Review of a nanobody against a DUF218 domain-containing protein

The site on this DUF218 domain-containing protein poses a problem of mixed chemistry. Its helices and loops set small nonpolar patches of proline, leucine and isoleucine among arginines, aspartates and glutamates, so a binder has to cover hydrocarbon while accommodating charges of both signs.

The target sequence is: MEAVVVLGFRNPQPTANAINRWRVRAGMRSLATDGARGTRVIFSGGAIGGGAAEARLMADYAKSQLGFDGTLLLEDRSATTWENITRVIPLIEDVDRIKIVSQPAHALKARAYLRRQRPDLAARVVRAEDYRAGEWMAVKPLLALYGLWTLRGIEADERK

The starting nanobody sequence is: QVQLVESGGGLVQAGGSLRLSCAASGFTLRDYSVNWFRRAPGKEREFVAAIRRGDGSTFYTDSVQGRFTISRDHAKNTVSLQMNSLRPEDTAVYYCAAFVVEDGEPHNYWGQGTRVTVSA

The predicted pose of the binder on its target:
């Protein structure tokens, strides 16, 4: 059993924004070789700014635009990365491998937080699939800025 | 009625030993992963040790590795934490917790805690 945990990004819009769409696509690429079987998919992130929860918006995108028909678990109450990890832990207690999906810098932060809270679960973390090559080129500057701006909450990009 | 109850806490001098016990009633601990957590005064609760359901693999936080041993007794329906070479920084309330996920639903039980005080 694997878990793919997709962490949300601030999303005041009524549908998943470009960053959350990228994270969902990376999550779908990170499914086990036997597809959705043997993989638990978890979207994590609450409602920031009074809109719909990030987890909900990501789930809607996965179902409506990507055709995902497997079982999704939602953690939709967290406002911080620390809380994302805390509230996801009950959903991953029994899995053999854990994939944390976000931008690389944010995924490293989330992994460090998991290690602080539950080092036994952090030992089960494995590498998720990265963005596709073209996505990676566009995301590198954003990941650098995101790492510097996480305290300031700067929104990225208009790349549709 | 479903319960987890910790016992074995107390006051001990530095360098001493204590054995904590976590007993379940109303459910079988064999089917659960069992963790010990602790909360020191003024601090957040932190992970101490785990024993996994199934293969019984164990894990310890770095500060207790080599000093603490978690074990399971299926016949008694208990999990124990043997704490050796205790230090004052091990002073905390120790909590036992049992976890399983069934059909996508987490099932968690927490004990009330047992106090351990290690004097210099």
């Amino acid at each position: 059993m694997e878990a793919v945990v997709v962490l949300g990004f601030r999303n005041p819009q009524p549908t998943a924004n470009a960053i959350n769409r990228w994270r969902v696509r990376a999550g779908m690429r990170s499914l086990a070789t036997d597809g959705a079987r043997g993989t638990r998919v978890i979207f994590s992130g609450g409602a920031i700014g009074g809109g719909a929860a990030e987890a909900r918006l990501m789930a809607d995108y996965a179902k409506s635009q990507l055709g995902f028909d497997g079982t999704l678990l939602l953690e939709d109450r967290s406002a911080t990365t620390w809380e994302n990890i805390t509230r996801v832990i009950p959903l991953i207690e029994d899995v053999d491998r854990i994939k944390i999906v976000s931008q690389p810098a944010h995924a490293l932060k989330a992994r460090a937080y998991l290690r602080r809270q539950r080092p036994d679960l952090a030992a089960r973390v494995v590498r998720a699939e990265d963005y596709r090559a073209g996505e990676w080129m566009a995301v590198k500057p954003l990941l650098a800025l995101y790492g510097l701006w996480t305290l300031r909450g700067i929104e990225a990009d208009e790349r549709k | 009625q479903v319960q987890l109850v910790e016992s074995g806490g107390g006051l001990v001098q530095a360098g001493g030993s204590l054995r904590l016990s976590c007993a379940a009633s109303g459910f079988t601990l064999r089917d659960y992963s069992v963790n010990w957590f602790r909360r020191a005064p003024g601090k957040e609760r932190e992970f101490v040790a785990a024993i996994r359901r199934g293969d019984g693999s164990t894990f310890y936080t770095d500060s207790v590795q080599g000093r603490f041993t978690i074990s399971r007794d299926h016949a008694k329906n208990t999990v124990s934490l043997q704490m050796n070479s205790l230090r004052p920084e091990d002073t905390a309330v120790y909590y036992c917790a049992a976890f399983v996920v069934e059909d996508g639903e987490p099932h968690n039980y927490w004990g009330q805690g047992t106090r351990v005080t290690v004097s210099a």

Every structure and binding effect here is computed, a presumably sensible estimate from a prediction model rather than a measurement. Numbering is sequential along each chain and follows no antibody scheme. Residues belong to the binder unless identified as the target's.

In the starting model, framework residues Phe37 and Phe47, with Phe59 of CDR2, cover the target stretch from Arg118 to Asp120. Arg52 of CDR2 reaches the target loop at Val95 and Asp96, while CDR3 lies across target Pro90, Leu91 and Glu93. This nanobody is the current lead at the outset.

Design 1 combines Asn35→Asp in CDR1 with Phe99→Trp and Gly104→Leu in CDR3. According to the prediction, it binds far worse than the current lead. Originally, Asn35 grazes target Glu93 and Arg118, Phe99 rests on that same glutamate, and Gly104 brushes target Leu73. The variant has no reliable placement, so its new contacts are unknown. Extra negative charge and bulk near the glutamate may be responsible, but the mutations cannot be separated.

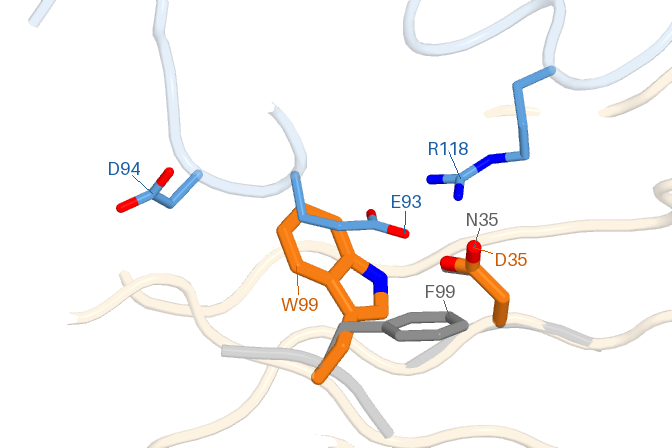
Phe99→Trp and Asn35→Asp are overlaid on the earlier pose near target Glu93, Asp94 and Arg118, with old side chains gray, new ones orange and target residues blue. Throughout, dashed lines are the polar contacts of just the one model drawn; a bond that most other predictions lack is treated as absent in the text.

Design 2 carries Phe59→Met, Phe99→Lys and Pro106→Leu. Bearing these mutations, the nanobody is expected to bind much less strongly. Each removes a ring from the interface: Phe59 from target Pro119 and Asp120, Phe99 from target Glu93, and Pro106 of CDR3 from target Pro90 and Leu91. No dependable complex emerges, possibly because flexible chains fit these surfaces less well than rings.

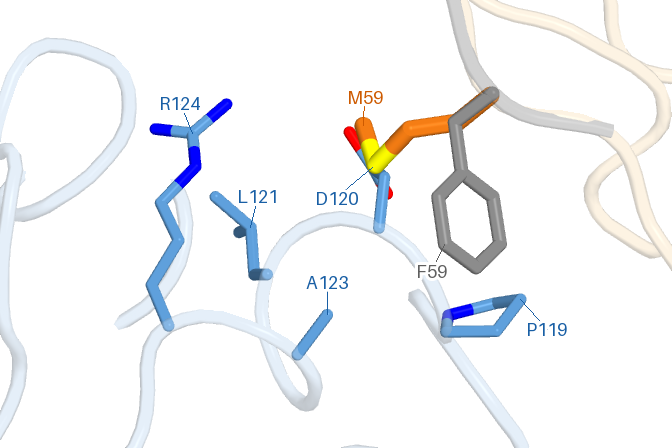
Phe59→Met is overlaid on the earlier pose beside target Pro119 and Asp120.

Design 3 introduces Arg52→Tyr, Phe59→Trp and Phe99→Asp, after which the binder shows a large predicted loss in affinity. In the current lead, Arg52 forms a salt bridge with target Asp96 and a hydrogen bond to the backbone of target Val95. Neutral tyrosine cannot keep that bridge, and the other mutations alter side chains lying against target Pro119 and Glu93. With the variant's position uncertain, any of the three could contribute.

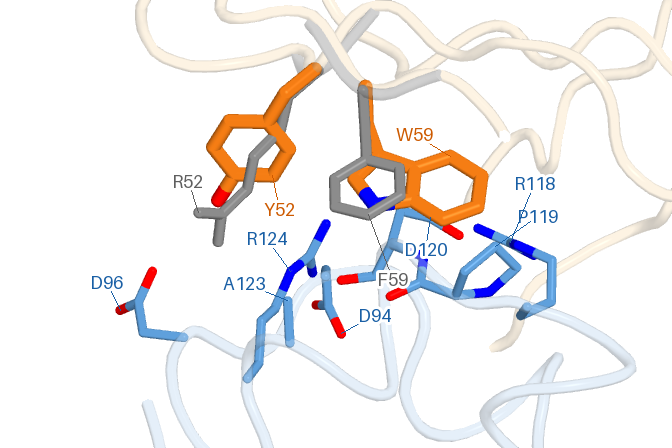
Arg52→Tyr and Phe59→Trp are overlaid on the earlier pose near target Asp96, Pro119, Asp120 and Arg124.

Design 4 makes Ser33→Thr and Val34→Thr in CDR1 and Glu102→Val in CDR3, a set that seems to hurt binding in the model. None of the original residues touches the target consistently, and the variant cannot be placed with confidence. The contacts do not explain this loss.

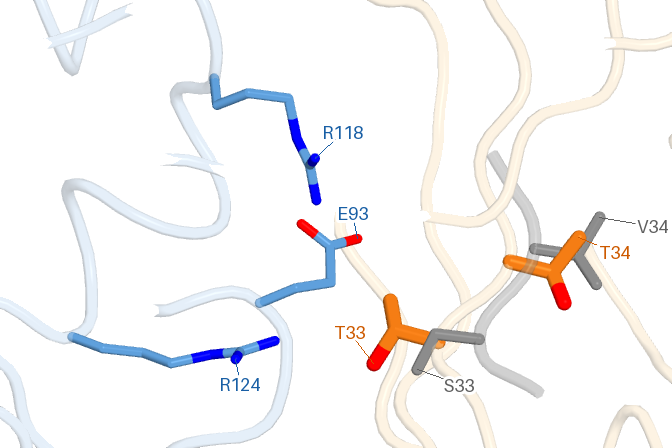
Ser33→Thr and Val34→Thr are shown with target Glu93, Arg118 and Arg124.

With Phe59→Leu, Phe99→Asn and Pro106→Val in design 5, predicted binding suffers greatly. The rings that meet target Pro119, Glu93 and Pro90 are again replaced, and again no trustworthy arrangement results. Leucine and valine remain nonpolar, which suggests that shape matters too, although the asparagine could equally account for the loss.

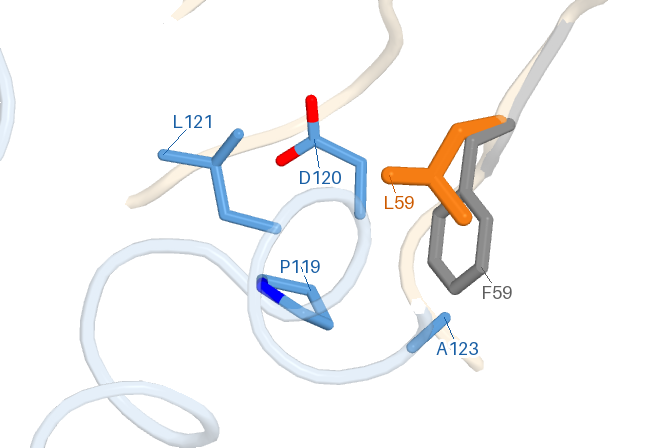
Phe59→Leu is overlaid on the earlier pose beside target Pro119 and Asp120.

Design 6 joins Arg52→Tyr, Val101→Asn and Pro106→Trp. The prediction has it binding far worse than the current lead. Besides giving up the arginine's salt bridge, it puts a polar amide where Val101 of CDR3 nestles against target Arg40, Leu91 and Asp94, and a bulky indole where proline meets target Pro90 and Leu91. Each is a plausible cost, but there is no settled complex in which to tell them apart.

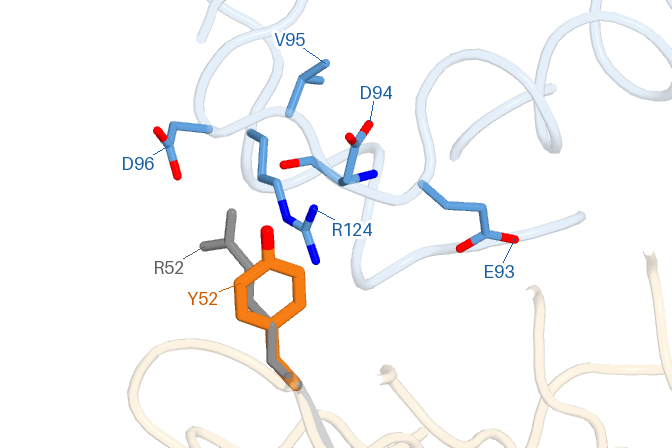
Arg52→Tyr is overlaid on the earlier pose near target Val95, Asp96 and Arg124.

Bearing Asn35→Arg, Arg53→Leu and Gly104→Pro, design 7 is computed to bind much more weakly. The original contacts are all glancing: Asn35 with target Glu93 and Arg118, Arg53 of CDR2 with target Asp94, and Gly104 with target Leu73. The variant's binding mode is unresolved. A long arginine might crowd the interface, or proline might restrict CDR3, but such light contacts offer little evidence.

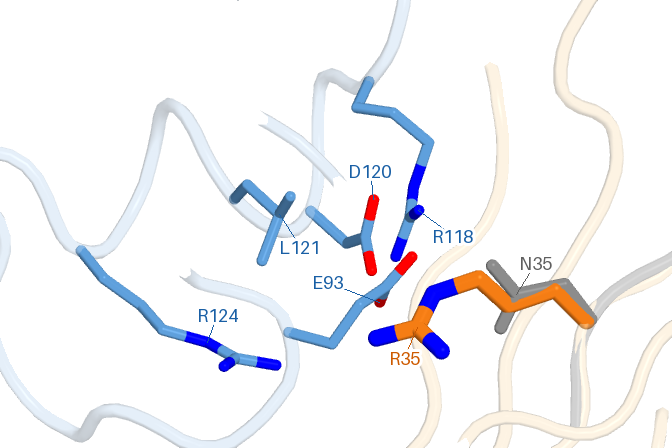
Asn35→Arg is overlaid on the earlier pose near target Glu93, Arg118 and Asp120.

Design 8 brings Asp31→Thr, Phe99→Asp and Val100→Ile, after which the binder shows a large predicted gain in affinity. Where Phe99 simply leans on target Glu93, Asp99 forms a salt bridge with target Arg118 and fits against target Ile89 and Pro90, despite the glutamate's like charge nearby. Position 31 in CDR1 makes no lasting contact before or after, and Ile100 only just reaches target Pro90.

The rest of CDR3 adjusts. Val101 trades target Asp94 for Pro90, Glu105 gains a salt bridge to target Arg77, and Asn108 gains a hydrogen bond to the backbone of target Thr86. Asp99 offers an attractive explanation, but it is not tested alone, and its presence in design 3 shows that it does not guarantee a gain. This design becomes the current lead, and all three mutations carry forward.

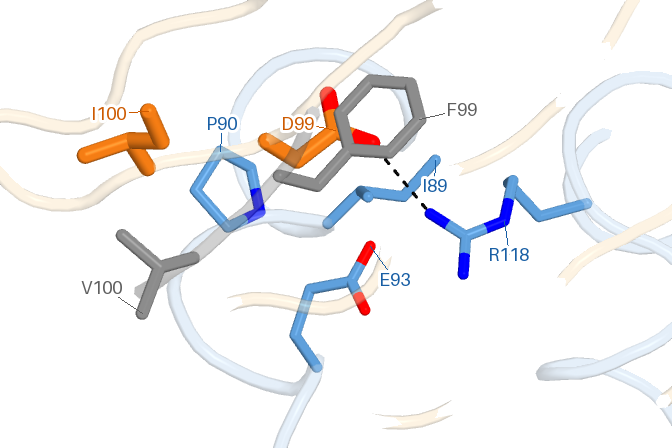
Phe99→Asp and Val100→Ile are shown near target Ile89, Pro90, Glu93 and Arg118, with the old binder overlaid on the new pose.

Design 9 adds Gly54→Ser in CDR2, which seems to help predicted binding. Neither residue keeps a contact with the target, so the interface gives no direct explanation. Serine allows fewer backbone conformations than glycine and may steady the loop carrying Arg52 and Arg53. Ser54 is kept, and this design becomes the current lead.

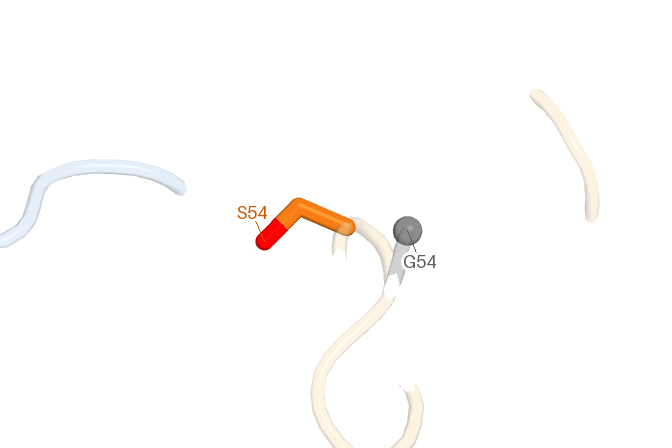
Gly54→Ser is shown with no target residue close enough to draw.

With Asn108→Arg in design 10, modelled binding suffers badly. The hydrogen bond from this CDR3 position to the backbone of target Thr86 disappears, and the new positive charge sits close to target Arg118. A new contact between Ser33 and target Glu93 evidently does not compensate. The likely cause is the exchange of a hydrogen bond for charge repulsion.

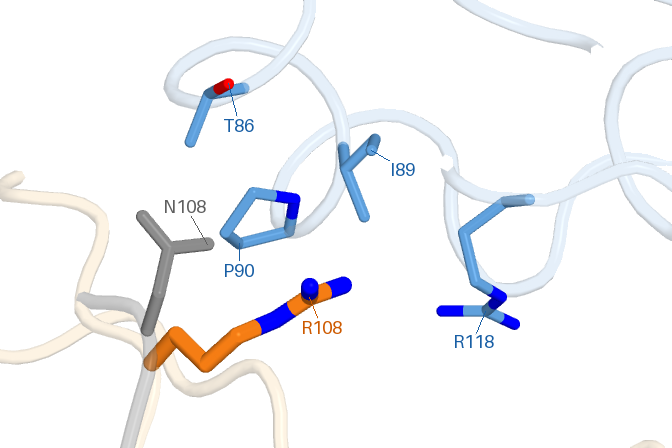
Asn108→Arg is shown with target Thr86, Ile89, Pro90 and Arg118.

Design 11 combines Ala50→Leu, Arg53→Leu and Asp99→Thr. According to the prediction, it binds far worse than the current lead. In that lead, Ala50 of CDR2 sits against target Asp120, Arg53 pairs with target Asp94, and Asp99 pairs with target Arg118. The variant finds no convincing placement. Removing both charges while pushing a larger hydrocarbon toward an aspartate is probably costly, though the share of each mutation is unknown.

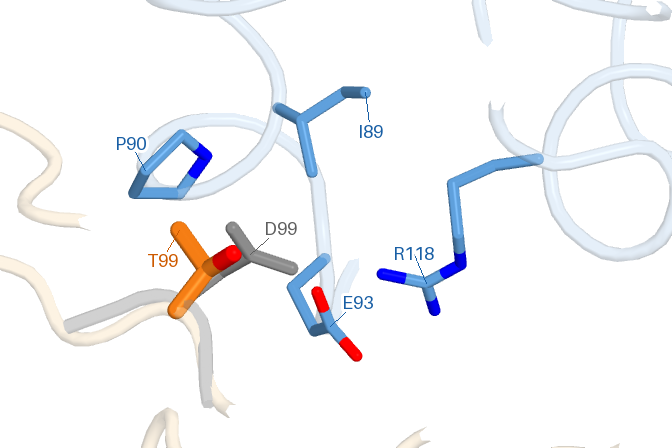
Asp99→Thr is overlaid on the earlier pose near target Ile89, Pro90, Glu93 and Arg118.

Bearing Pro106→Arg alone, design 12 is expected to bind much less strongly. Pro106 lies against target Arg87 and Pro90 in the current lead, whereas the variant has no clear docking position. Arginine would bring like charge toward the target's arginine and remove a ring that may both fit the helix and shape CDR3. Loss of that ring is also consistent with the designs containing leucine, valine or tryptophan here.

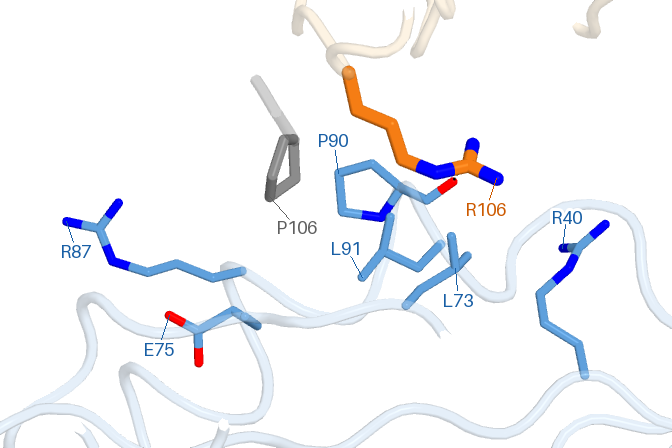
Pro106→Arg is shown with target Glu75, Arg87, Pro90 and Leu91.

Design 13 makes the reversion Ile100→Val, after which predicted affinity is about level with the current lead. Either side chain merely skims target Pro90. The extra carbon therefore appears unimportant, pointing to Phe99→Asp, Asp31→Thr or both as the source of the gain in design 8. The current lead keeps Ile100.

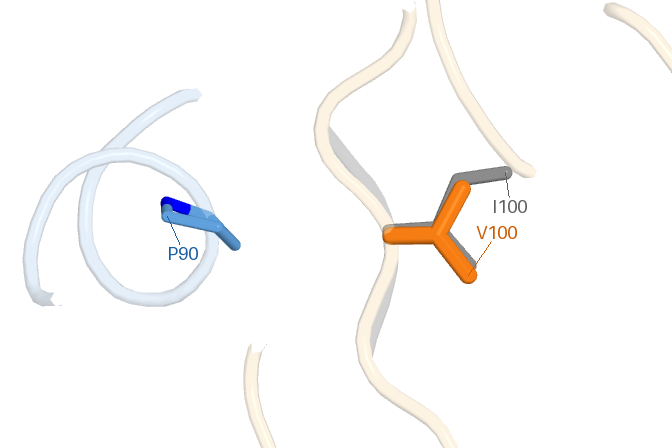
Ile100→Val is shown beside target Pro90.

Design 14 makes Val101→Thr, which seems to hurt computed binding severely. Val101 rests on target Pro90 and Leu91, while the variant's contacts cannot be established. Threonine has nearly the same shape but replaces a methyl with a hydroxyl, so the probable cost is burying a polar group against hydrocarbon. The asparagine in design 6 fits the same reading.

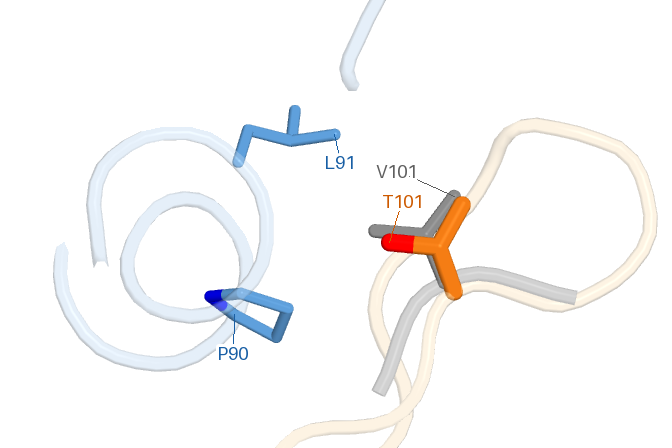
Val101→Thr is overlaid on the earlier pose beside target Pro90 and Leu91.

With Arg52→His in design 15, predicted binding falls sharply. In the current lead, Arg52 donates hydrogen bonds to the backbone of target Asp94 and Val95 and pairs with target Asp96, while tolerating contact with the like-charged target Arg124. The variant yields no reliable complex. Histidine is shorter and mostly neutral, so, like tyrosine, it presumably cannot reproduce this network.

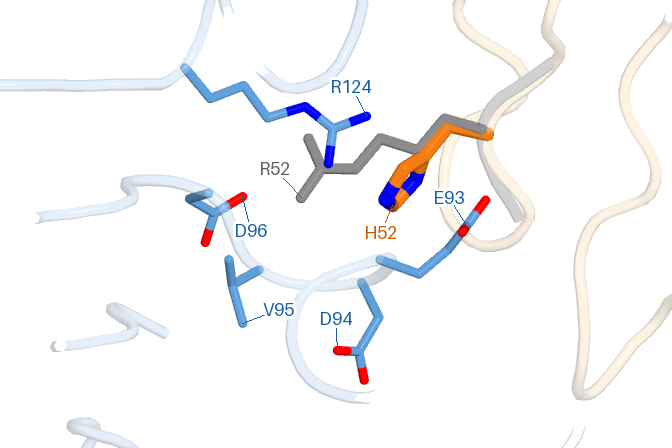
Arg52→His is overlaid on the earlier pose near target Asp94, Val95, Asp96 and Arg124.

The best overall is design 9, which carries Asp31→Thr, Gly54→Ser, Phe99→Asp and Val100→Ile. It is predicted to bind far better than the starting nanobody, and its interface is modelled with confidence.

Its sequence is: QVQLVESGGGLVQAGGSLRLSCAASGFTLRTYSVNWFRRAPGKEREFVAAIRRSDGSTFYTDSVQGRFTISRDHAKNTVSLQMNSLRPEDTAVYYCAADIVEDGEPHNYWGQGTRVTVSA

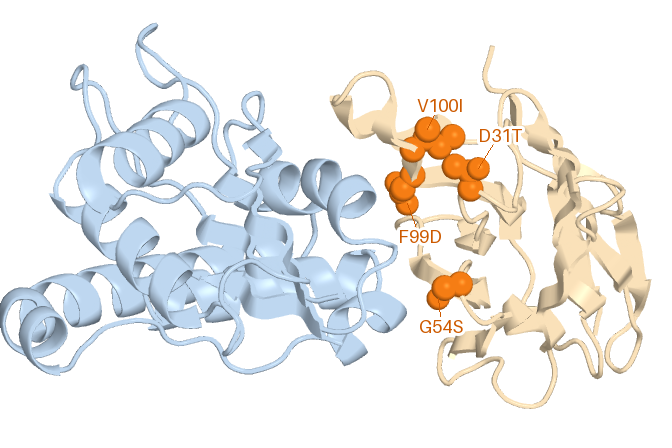
The whole final complex shows the target in pale blue and the binder in pale orange, with side chains that differ from the start as orange spheres.

For this target, the predictions favor compact nonpolar contacts surrounded by matched polar groups. Single mutations give the firmest guidance: arginine at 52 for the target loop from Asp94 to Asp96, nonpolar valine at 101 and proline at 106 around target Pro90, and neutral asparagine at 108 for the backbone of target Thr86. Serine is preferred to glycine at 54, while position 100 accepts valine or isoleucine.

Other preferences rest on combined mutations or modelled contacts alone. Asp99 pairs with target Arg118, Arg53 with target Asp94, Glu105 with target Arg77 and Arg87, and framework Glu44 with target Arg116. Asn35 hydrogen bonds to target Glu93, and Phe37, Phe47, Phe59 and the small Ala50 together cover target Arg118 to Asp120. The predictions argue against adding polarity at 101, placing arginine at 106 or 108, giving up the long cation at 52, or replacing several interface rings at once.